Designing a minibinder against an Aeromonas head-tail connector protein

The chemical problem at this site is how to cover a stretch of greasy helical surface while also accommodating the polar and charged side chains around it. Burying hydrocarbon is generally favorable, but burying a polar group without a partner has a cost, and a small helical binder has to manage both on one compact frame.

The target is a head-tail connector protein from Aeromonas, possibly just one domain of it: MFYKVIEKEDVGSTIIPNDLIQDHVRNYDQTDEALMDQYRDAAINFAERCMNRSIGPTKIHASFSRYKARFVVPMGEVKSIDSITAYRDGVEIEVTNFRFNSVSDEVILNSEYSDCEDFHVIANVGWTAFEVPKSVIQGILQLITTFYEQREDQSFGVTGVEIPFSHRYLFDRWHIPAR

The starting binder has 64 residues and three helices: SEERLRELGRQFLDIFLEGQEKYGYSKEEALQKLKEAYDEIKNPILKRIIKFMIEELEEKIKNQ

In silico complex, binder last:
């Protein structure tokens, strides 16, 4: 199964506001807001990949080629499924006879679709800002603090170099299939 | 410091393994995913943290 993000609400400033970062970063005398945004984004994206969960309301498009009697919707917590479509004899059909298990984030397809292929799922997933666990917020904040420390600490052999955060595009381009 | 990066590696490894277990992946499969992420990521701090996650998971697998 493959998926991509259609749209995502940015909740980063809500869960990790600038003043919270400023309170945790020692020697915070000159803060570039653009750099702070980059560090926040990088830390959030890393945590999302580790958890296989979206931080912020996210609409995804997932797909798979062959009929599956059940499958896990990626990037849980799954809030709702907008649509499932498939192809029968080259004709697109709406898949409506399914059940959803909210404990396991699984869709259970009826066997009537066993002759279909090219399944497409549009789902709403991810934590709202208020649902993000405090332990996750703390881990993200510790990672942001570390980004600032390494900027000032030359132990990695690069003086005054900003951490290149264009890598957010690499995370966005790479689909990690759910099993 | 390196000690801080190693501690972050342990914390994020625990989070990562909990997630992998939920989706039915073995530690060996999880290790392969970390190695692929290591090859893809270009951020040097995150790359270093992933490297420590890999080392820690390799040790856990060895001690099974």
């Amino acid at each position: 199964m493959f998926y991509k993000v259609i749209e995502k609400e940015d909740v980063g400033s809500t869960i990790i506001p600038n003043d919270l970062i400023q309170d945790h970063v020692r020697n915070y005398d000159q803060t570039d807001e653009a750099l702070m945004d980059q560090y926040r984004d990088a830390a959030i994206n890393f945590a999302e990949r580790c958890m296989n969960r979206s931080i912020g309301p996210t609409k995804i498009h997932a797909s798979f080629s062959r009929y599956k009697a059940r499958f896990v919707v990626p990037m849980g917590e799954v809030k709702s499924i907008d649509s499932i479509t498939a192809y029968r004899d080259g004709v697109e059909i709406e898949v409506t006879n399914f059940r959803f298990n909210s404990v396991s984030d699984e869709v259970i397809l009826n066997s009537e679709y066993s002759d279909c292929e090219d399944f497409h799922v549009i789902a709403n997933v991810g934590w709202t800002a208020f649902e993000v666990p405090k332990s996750v917020i703390q881990g993200i904040l510790q990672l942001i603090t570390t980004f600032y420390e390494q900027r000032e600490d030359q132990s990695f052999g690069v003086t005054g170099v900003e951490i290149p955060f264009s890598h957010r595009y690499l995370f966005d381009r790479w689909h990690i299939p759910a099993r | 410091s390196e000690e801080r990066l190693r501690e972050l590696g342990r914390q994020f490894l625990d989070i990562f393994l909990e997630g992998q277990e939920k989706y039915g992946y073995s530690k060996e499969e999880a290790l392969q995913k970390l190695k692929e992420a290591y090859d893809e990521i270009k951020n040097p701090i995150l790359k270093r943290i992933i490297k420590f996650m890999i080392e820690e998971l390799e040790e856990k697998i060895k001690n099974q």

Every gain, loss or tie described here is a computational estimate, as are the structures, and none has been measured.

In the starting model, Leu8, Phe12, Ile15 and Phe16 on the binder's first helix lie along a target surface that includes Phe46, Cys50, Met51 and Leu143. The binder's third helix brings Ile45, Leu46, Ile49 and Ile50 to the region around target Phe46 and Phe147. Each variant is built on the current lead and compared with it. Mutation names always refer to the binder.

The K22R variant is predicted to bind more strongly than the starting design. Binder Lys22, on the first helix, forms a salt bridge with target Asp105 while sitting near the like charge of target Arg53. Arginine keeps that unfavorable neighbor and shows no salt bridge in this model, so the contacts don't explain the gain. K22R is carried forward as the current lead.

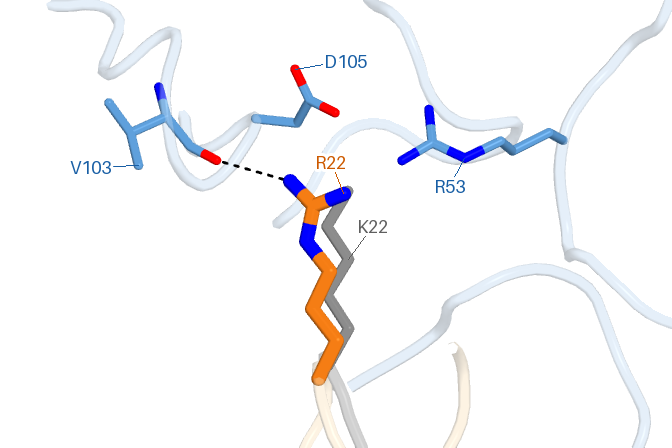
K22R beside target Arg53, Val103 and Asp105, with the old side chain in gray, the new one in orange and target residues in blue. These views use one predicted model apiece and draw its polar contacts as dashes; the text counts only contacts that most of the models share.

With R4Q+F16Y, the modelled grip on the target is about the same. Both positions are on the first helix. Gln4 gives up the salt bridge from Arg4 to target Glu149, while Tyr16 keeps the contact with target Cys50 and extends to Trp174. Binder Gln11 also gains a hydrogen bond to target Gln142. The changes could cancel or each matter little, and the lead stays as it is.

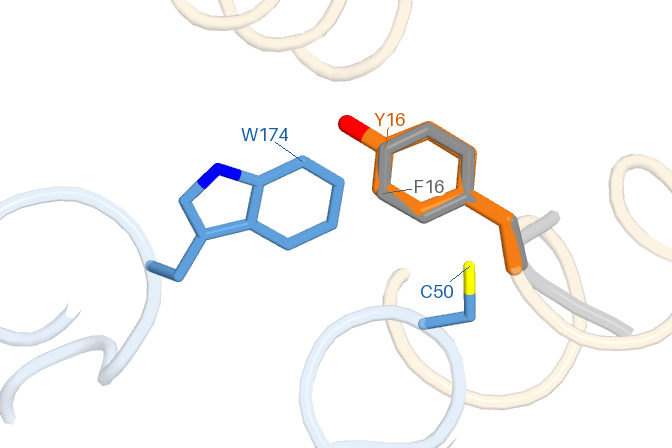
F16Y with target Cys50 and Trp174.

Where I45W is made, predicted affinity falls sharply. Ile45, on the third helix, rests against target Phe147 and Gln150. Tryptophan keeps both, reaches target Ile163 and hydrogen bonds to Gln150, and binder Arg4 gains a hydrogen bond to target Thr146. However, binder Leu46 comes away from target Leu143. My inference is that the big ring disturbs the seating of the helix, at a cost the added contacts cannot repay.

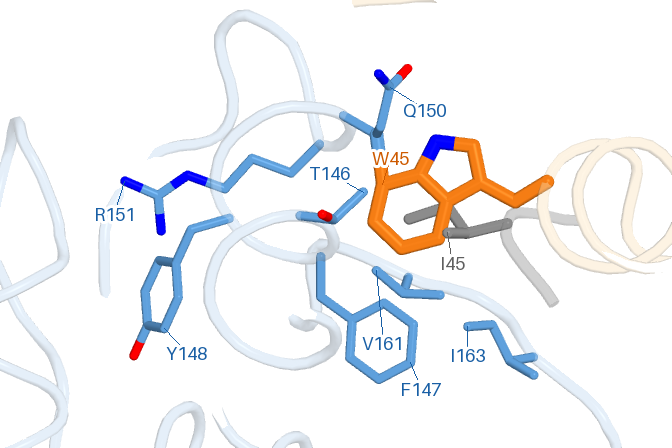
I45W among target Thr146, Phe147, Gln150 and Ile163.

The computed effect of I45N on binding is strongly unfavorable. Asparagine stays against target Gln150 and hydrogen bonds to the backbone of Thr146, but leaves Phe147. Farther off, binder Arg22 meets target Asp105, and binder Tyr23 loses a backbone hydrogen bond to target Arg179. An amide is a poor substitute for hydrocarbon beside a phenyl ring, so position 45 seems to need a nonpolar side chain of modest size.

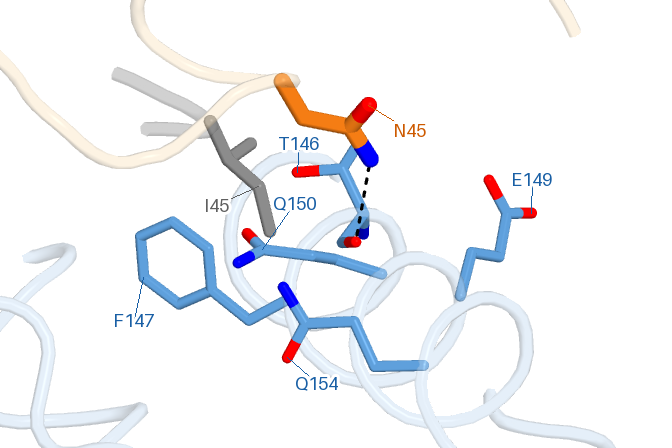
I45N with target Thr146, Phe147 and Gln150.

The L8F variant is expected to bind much less strongly than the current lead. Leu8 sits on the first helix against target Gln142, Leu143 and Thr146, and phenylalanine touches the same residues. Around it, binder Phe12 loses target Gly139 and binder Leu46 picks up target Phe165, while binder Tyr23 trades its hydrogen bond to target Arg179 for one to Asn52. This suggests that the ring fits leucine's space only by displacing its neighbors.

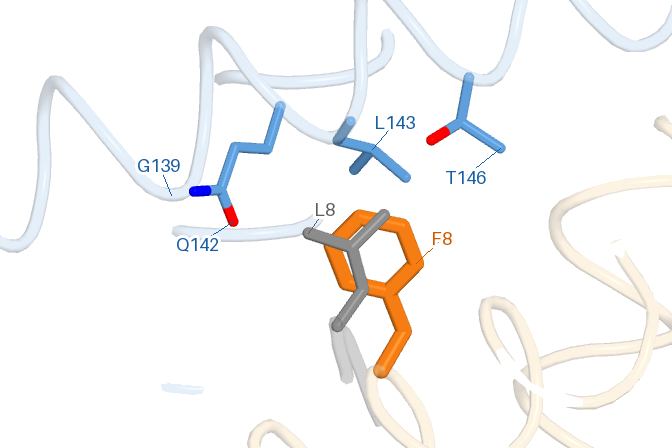
L8F with target Gly139, Gln142, Leu143 and Thr146.

With F16P+K33E, the binder's predicted hold is far weaker. Pro16 still touches target Cys50. On the second helix, Lys33 only grazes target Trp174, and Glu33 is similarly peripheral near target Arg49 and His175. Binder Tyr25 gains contact with target Pro177. Proline inside a helix breaks the backbone hydrogen bonding, which makes it the natural suspect, although the charge reversal cannot be ruled out.

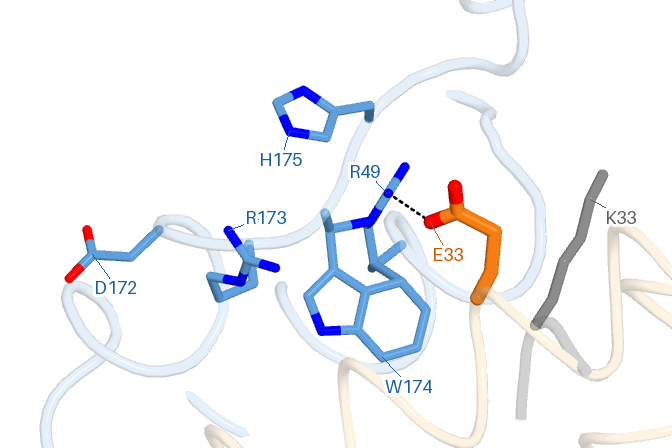
K33E near target Arg49, Trp174 and His175.

Making F16W+Y23M brings a steep drop in computed affinity. Trp16 touches target Cys50 and Trp174, just as tyrosine does there. At the end of the first helix, Met23 lies against target Val72, and the backbone hydrogen bond that Tyr23 makes to target Arg179 is gone. Too much bulk at 16 or the missing ring at 23 could be responsible, and this pair doesn't separate them.

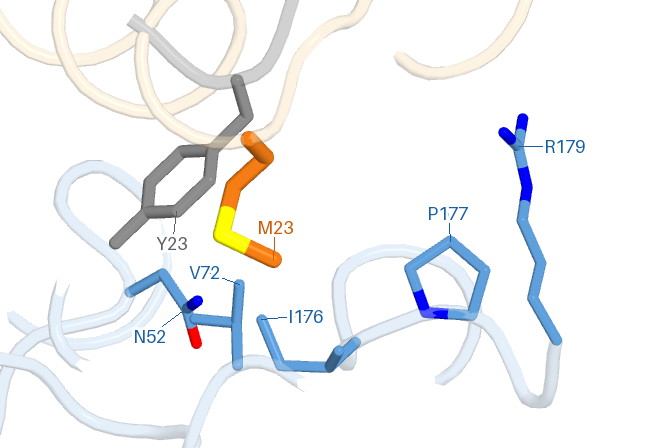
Y23M with target Asn52, Val72 and Arg179.

F16L+M53V is predicted to be very damaging to binding. In the lead, binder Phe16 rests on target Cys50, and binder Met53, on the third helix, just brushes target Phe46 and Cys50. The variant has no reliable bound model, so its contacts can't be read. Shrinking both side chains may leave a gap in the packing that supports this face of the binder.

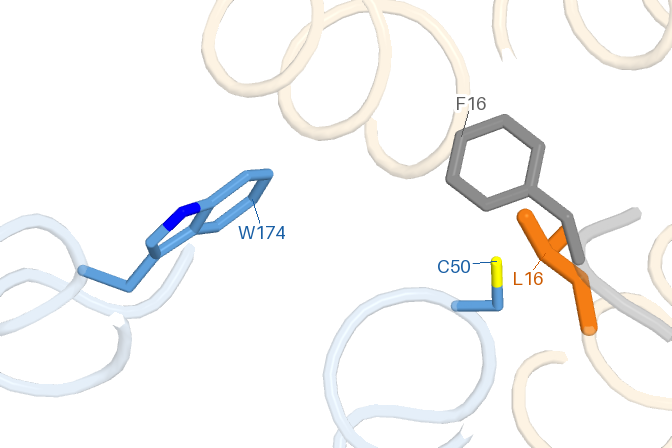
F16L with target Cys50 and Trp174.

The A37G+M53H variant is also modelled as binding far less strongly than the lead. Binder Ala37, on the second helix, touches target Trp174, and glycine both removes that methyl group and favors a helix less. Histidine puts a polar ring where Met53 skims target Phe46 and Cys50. The binder again can't be placed with confidence, so either explanation is tentative.

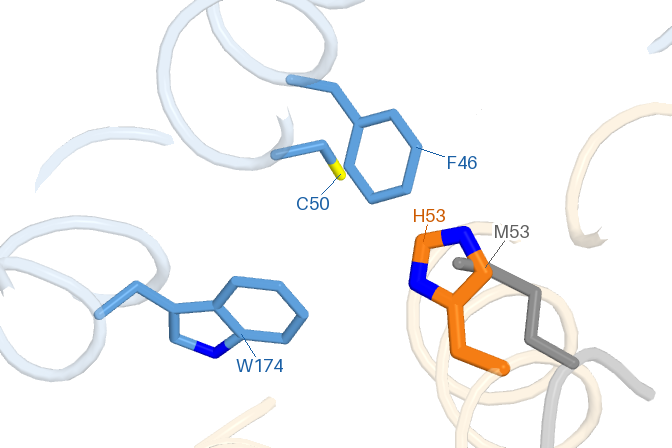
M53H with target Phe46, Cys50 and Trp174.

With R4S, the binder is predicted to hold on about as well as before. Serine loses the salt bridge to target Glu149 and finds no lasting partner. Binder Arg22 comes against target Arg53, and binder Tyr23 loses its backbone hydrogen bond to target Arg179. Taken with the glutamine result, this suggests that the ion pair at position 4 is worth little, perhaps because water competes for it. The lead keeps Arg4.

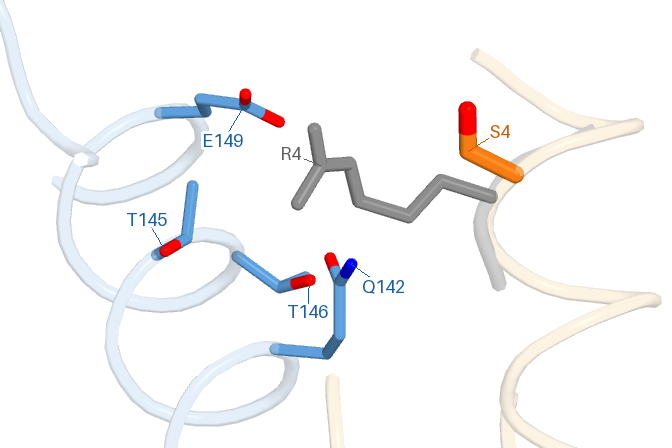
R4S with target Gln142, Thr145, Thr146 and Glu149.

When L8Y+M53Y goes in, expected affinity plunges. Tyrosines replace both the leucine against target Gln142, Leu143 and Thr146 and the methionine near target Phe46 and Cys50, and no trustworthy bound arrangement emerges. Crowding at position 8 would agree with L8F, but Tyr53 may contribute too.

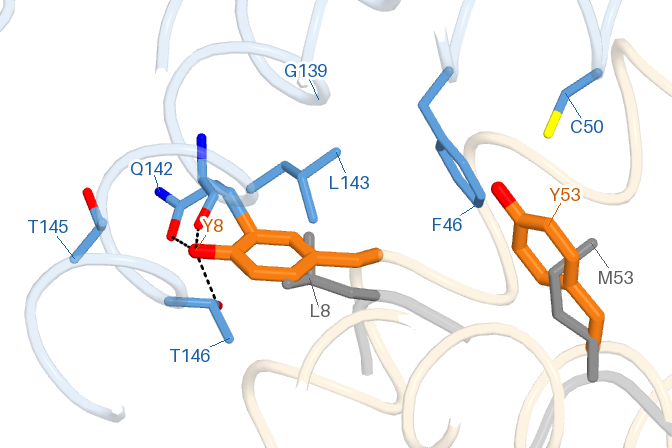
L8Y+M53Y with target Phe46, Cys50, Gln142, Leu143 and Thr146.

L5Y+A37W has a favorable predicted effect on binding. On the first helix, Tyr5 settles onto target Thr146, which Leu5 hardly reaches. Trp37 exchanges alanine's contact with target Trp174 for packing against target Phe46, Arg49 and Cys50. Binder Glu40 gains a salt bridge to target Arg49, binder Arg4 hydrogen bonds to target Thr146, and binder Ile41 meets target Glu162, though Tyr23 loses its backbone bond to target Arg179. The rings plausibly fill space that was empty, but neither can be credited alone. Both join K22R in the current lead.

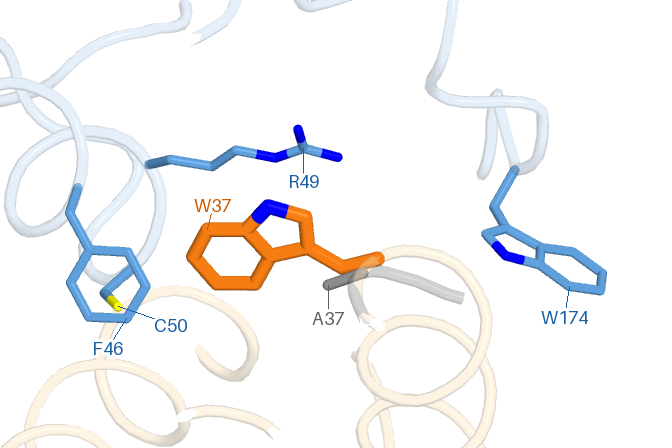
A37W with target Phe46, Arg49, Cys50 and Trp174.

The N43D+I45V variant is computed to bind about as strongly as this lead. Position 43, in the loop before the third helix, moves from a glancing contact with target Gly160 to equally faint ones with Phe147 and Phe165. Val45 keeps target Phe147 and Gln150 but not Phe156, and binder Ile41 lets go of target Glu162. Valine is branched and nonpolar like isoleucine, which may be why it is tolerated where tryptophan and asparagine are not. Neither mutation is kept.

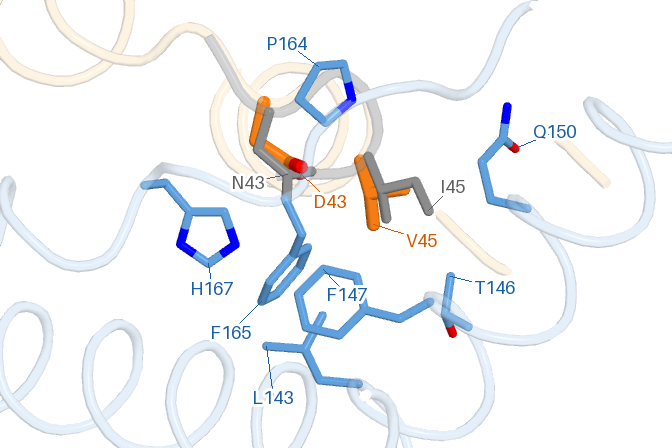
N43D+I45V with target Thr146, Phe147, Gln150 and Phe165.

With G19A, the modelled grip is essentially unchanged. The new methyl group on the first helix sits against target Met51, which glycine scarcely touches. The binder also shifts on the target, and its Ile41 loses target Glu162. The shift may offset any local benefit, and the lead retains glycine.

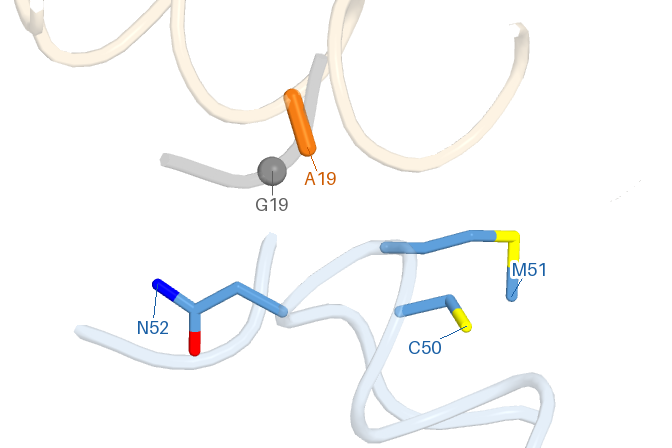
G19A with target Cys50, Met51 and Asn52.

Where L46Q is made, predicted affinity is preserved. Binder Leu46 lies against target Phe46, Leu143 and Phe147. Glutamine keeps the aromatic partners but loses Leu143, and binder Ile45 loses target Phe156. The contacts don't show why a polar residue is tolerated here, though its methylenes may do some of leucine's job. Leucine stays in the lead.

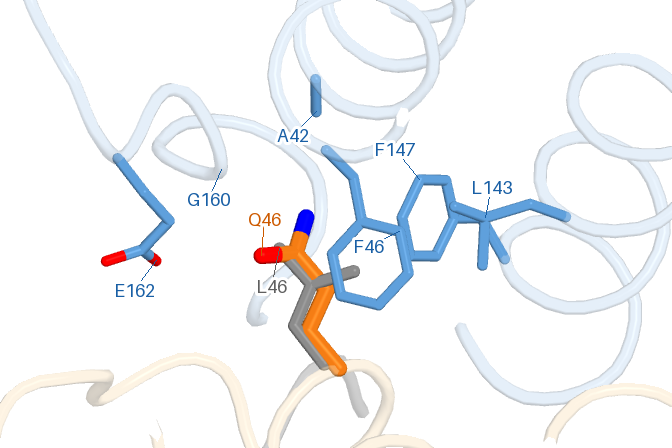
L46Q with target Phe46, Leu143 and Phe147.

For Q11F+G24A, the predicted effect is favorable. Gln11, on the first helix, only skirts target Ser135, Gln138 and Gly139, whereas Phe11 lies against Ser135 and Gly139, and binder Phe12 gives up Gly139. Such small target residues can leave room for a flat ring. Ala24, in the following loop, stays as marginal to target Arg179 as glycine is. The contacts point toward Phe11, but alanine could also help by stiffening the loop. Both mutations are carried forward.

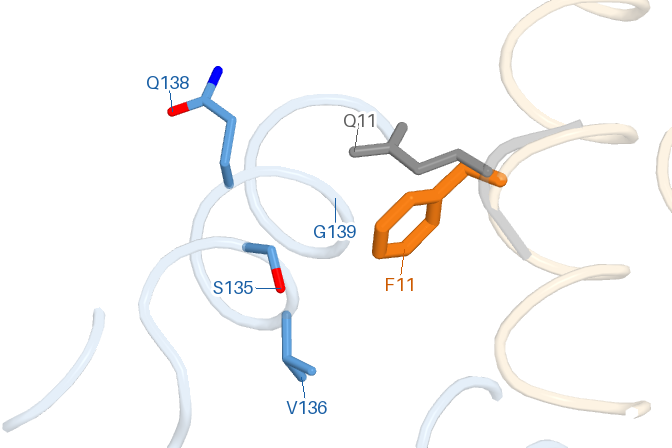
Q11F with target Ser135, Val136, Gln138 and Gly139.

The best design overall is therefore L5Y+Q11F+K22R+G24A+A37W, which is predicted to bind far better than the start and has a confidently modelled interface. In this model, binder Arg22 does form a salt bridge with target Asp105, along with a hydrogen bond to the backbone of target Asn52.

Its sequence is: SEERYRELGRFFLDIFLEGQERYAYSKEEALQKLKEWYDEIKNPILKRIIKFMIEELEEKIKNQ

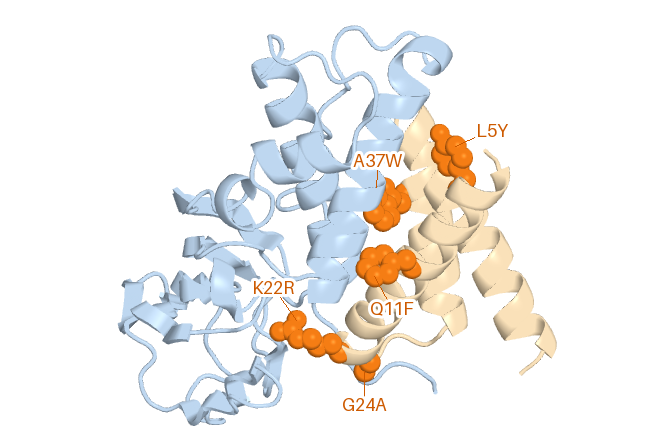
The final complex, with the target in pale blue, the binder in pale orange and side chains that differ from the start as orange spheres.

The predictions favor a closely fitted nonpolar center. That means leucine at binder position 8 against target Gln142 and Thr146, and a small branched hydrocarbon at 45 against target Phe147 and Gln150. Binder Phe12, Ile15, Ile49 and Ile50 cover the patch around target Phe46, Cys50 and Met51, though they are never varied. Phenylalanine or tyrosine appears to suit binder position 16.

Around that center, the models favor arginine at 22 and aromatic rings where the original side chains fall short: 5 by target Thr146, 11 over target Ser135 and Gly139, and 37 against target Phe46, Arg49 and Cys50. Each ring arrives with a second mutation, so its own share is uncertain. Binder positions 4, 19 and 46 tolerate the substitutions tried.

The predictions argue against rings at 8 and against tryptophan or asparagine at 45, even when these add hydrogen bonds. Proline at 16, glycine at 37 and replacement of binder Tyr23 or Met53 also look risky, though that evidence comes only from paired mutations.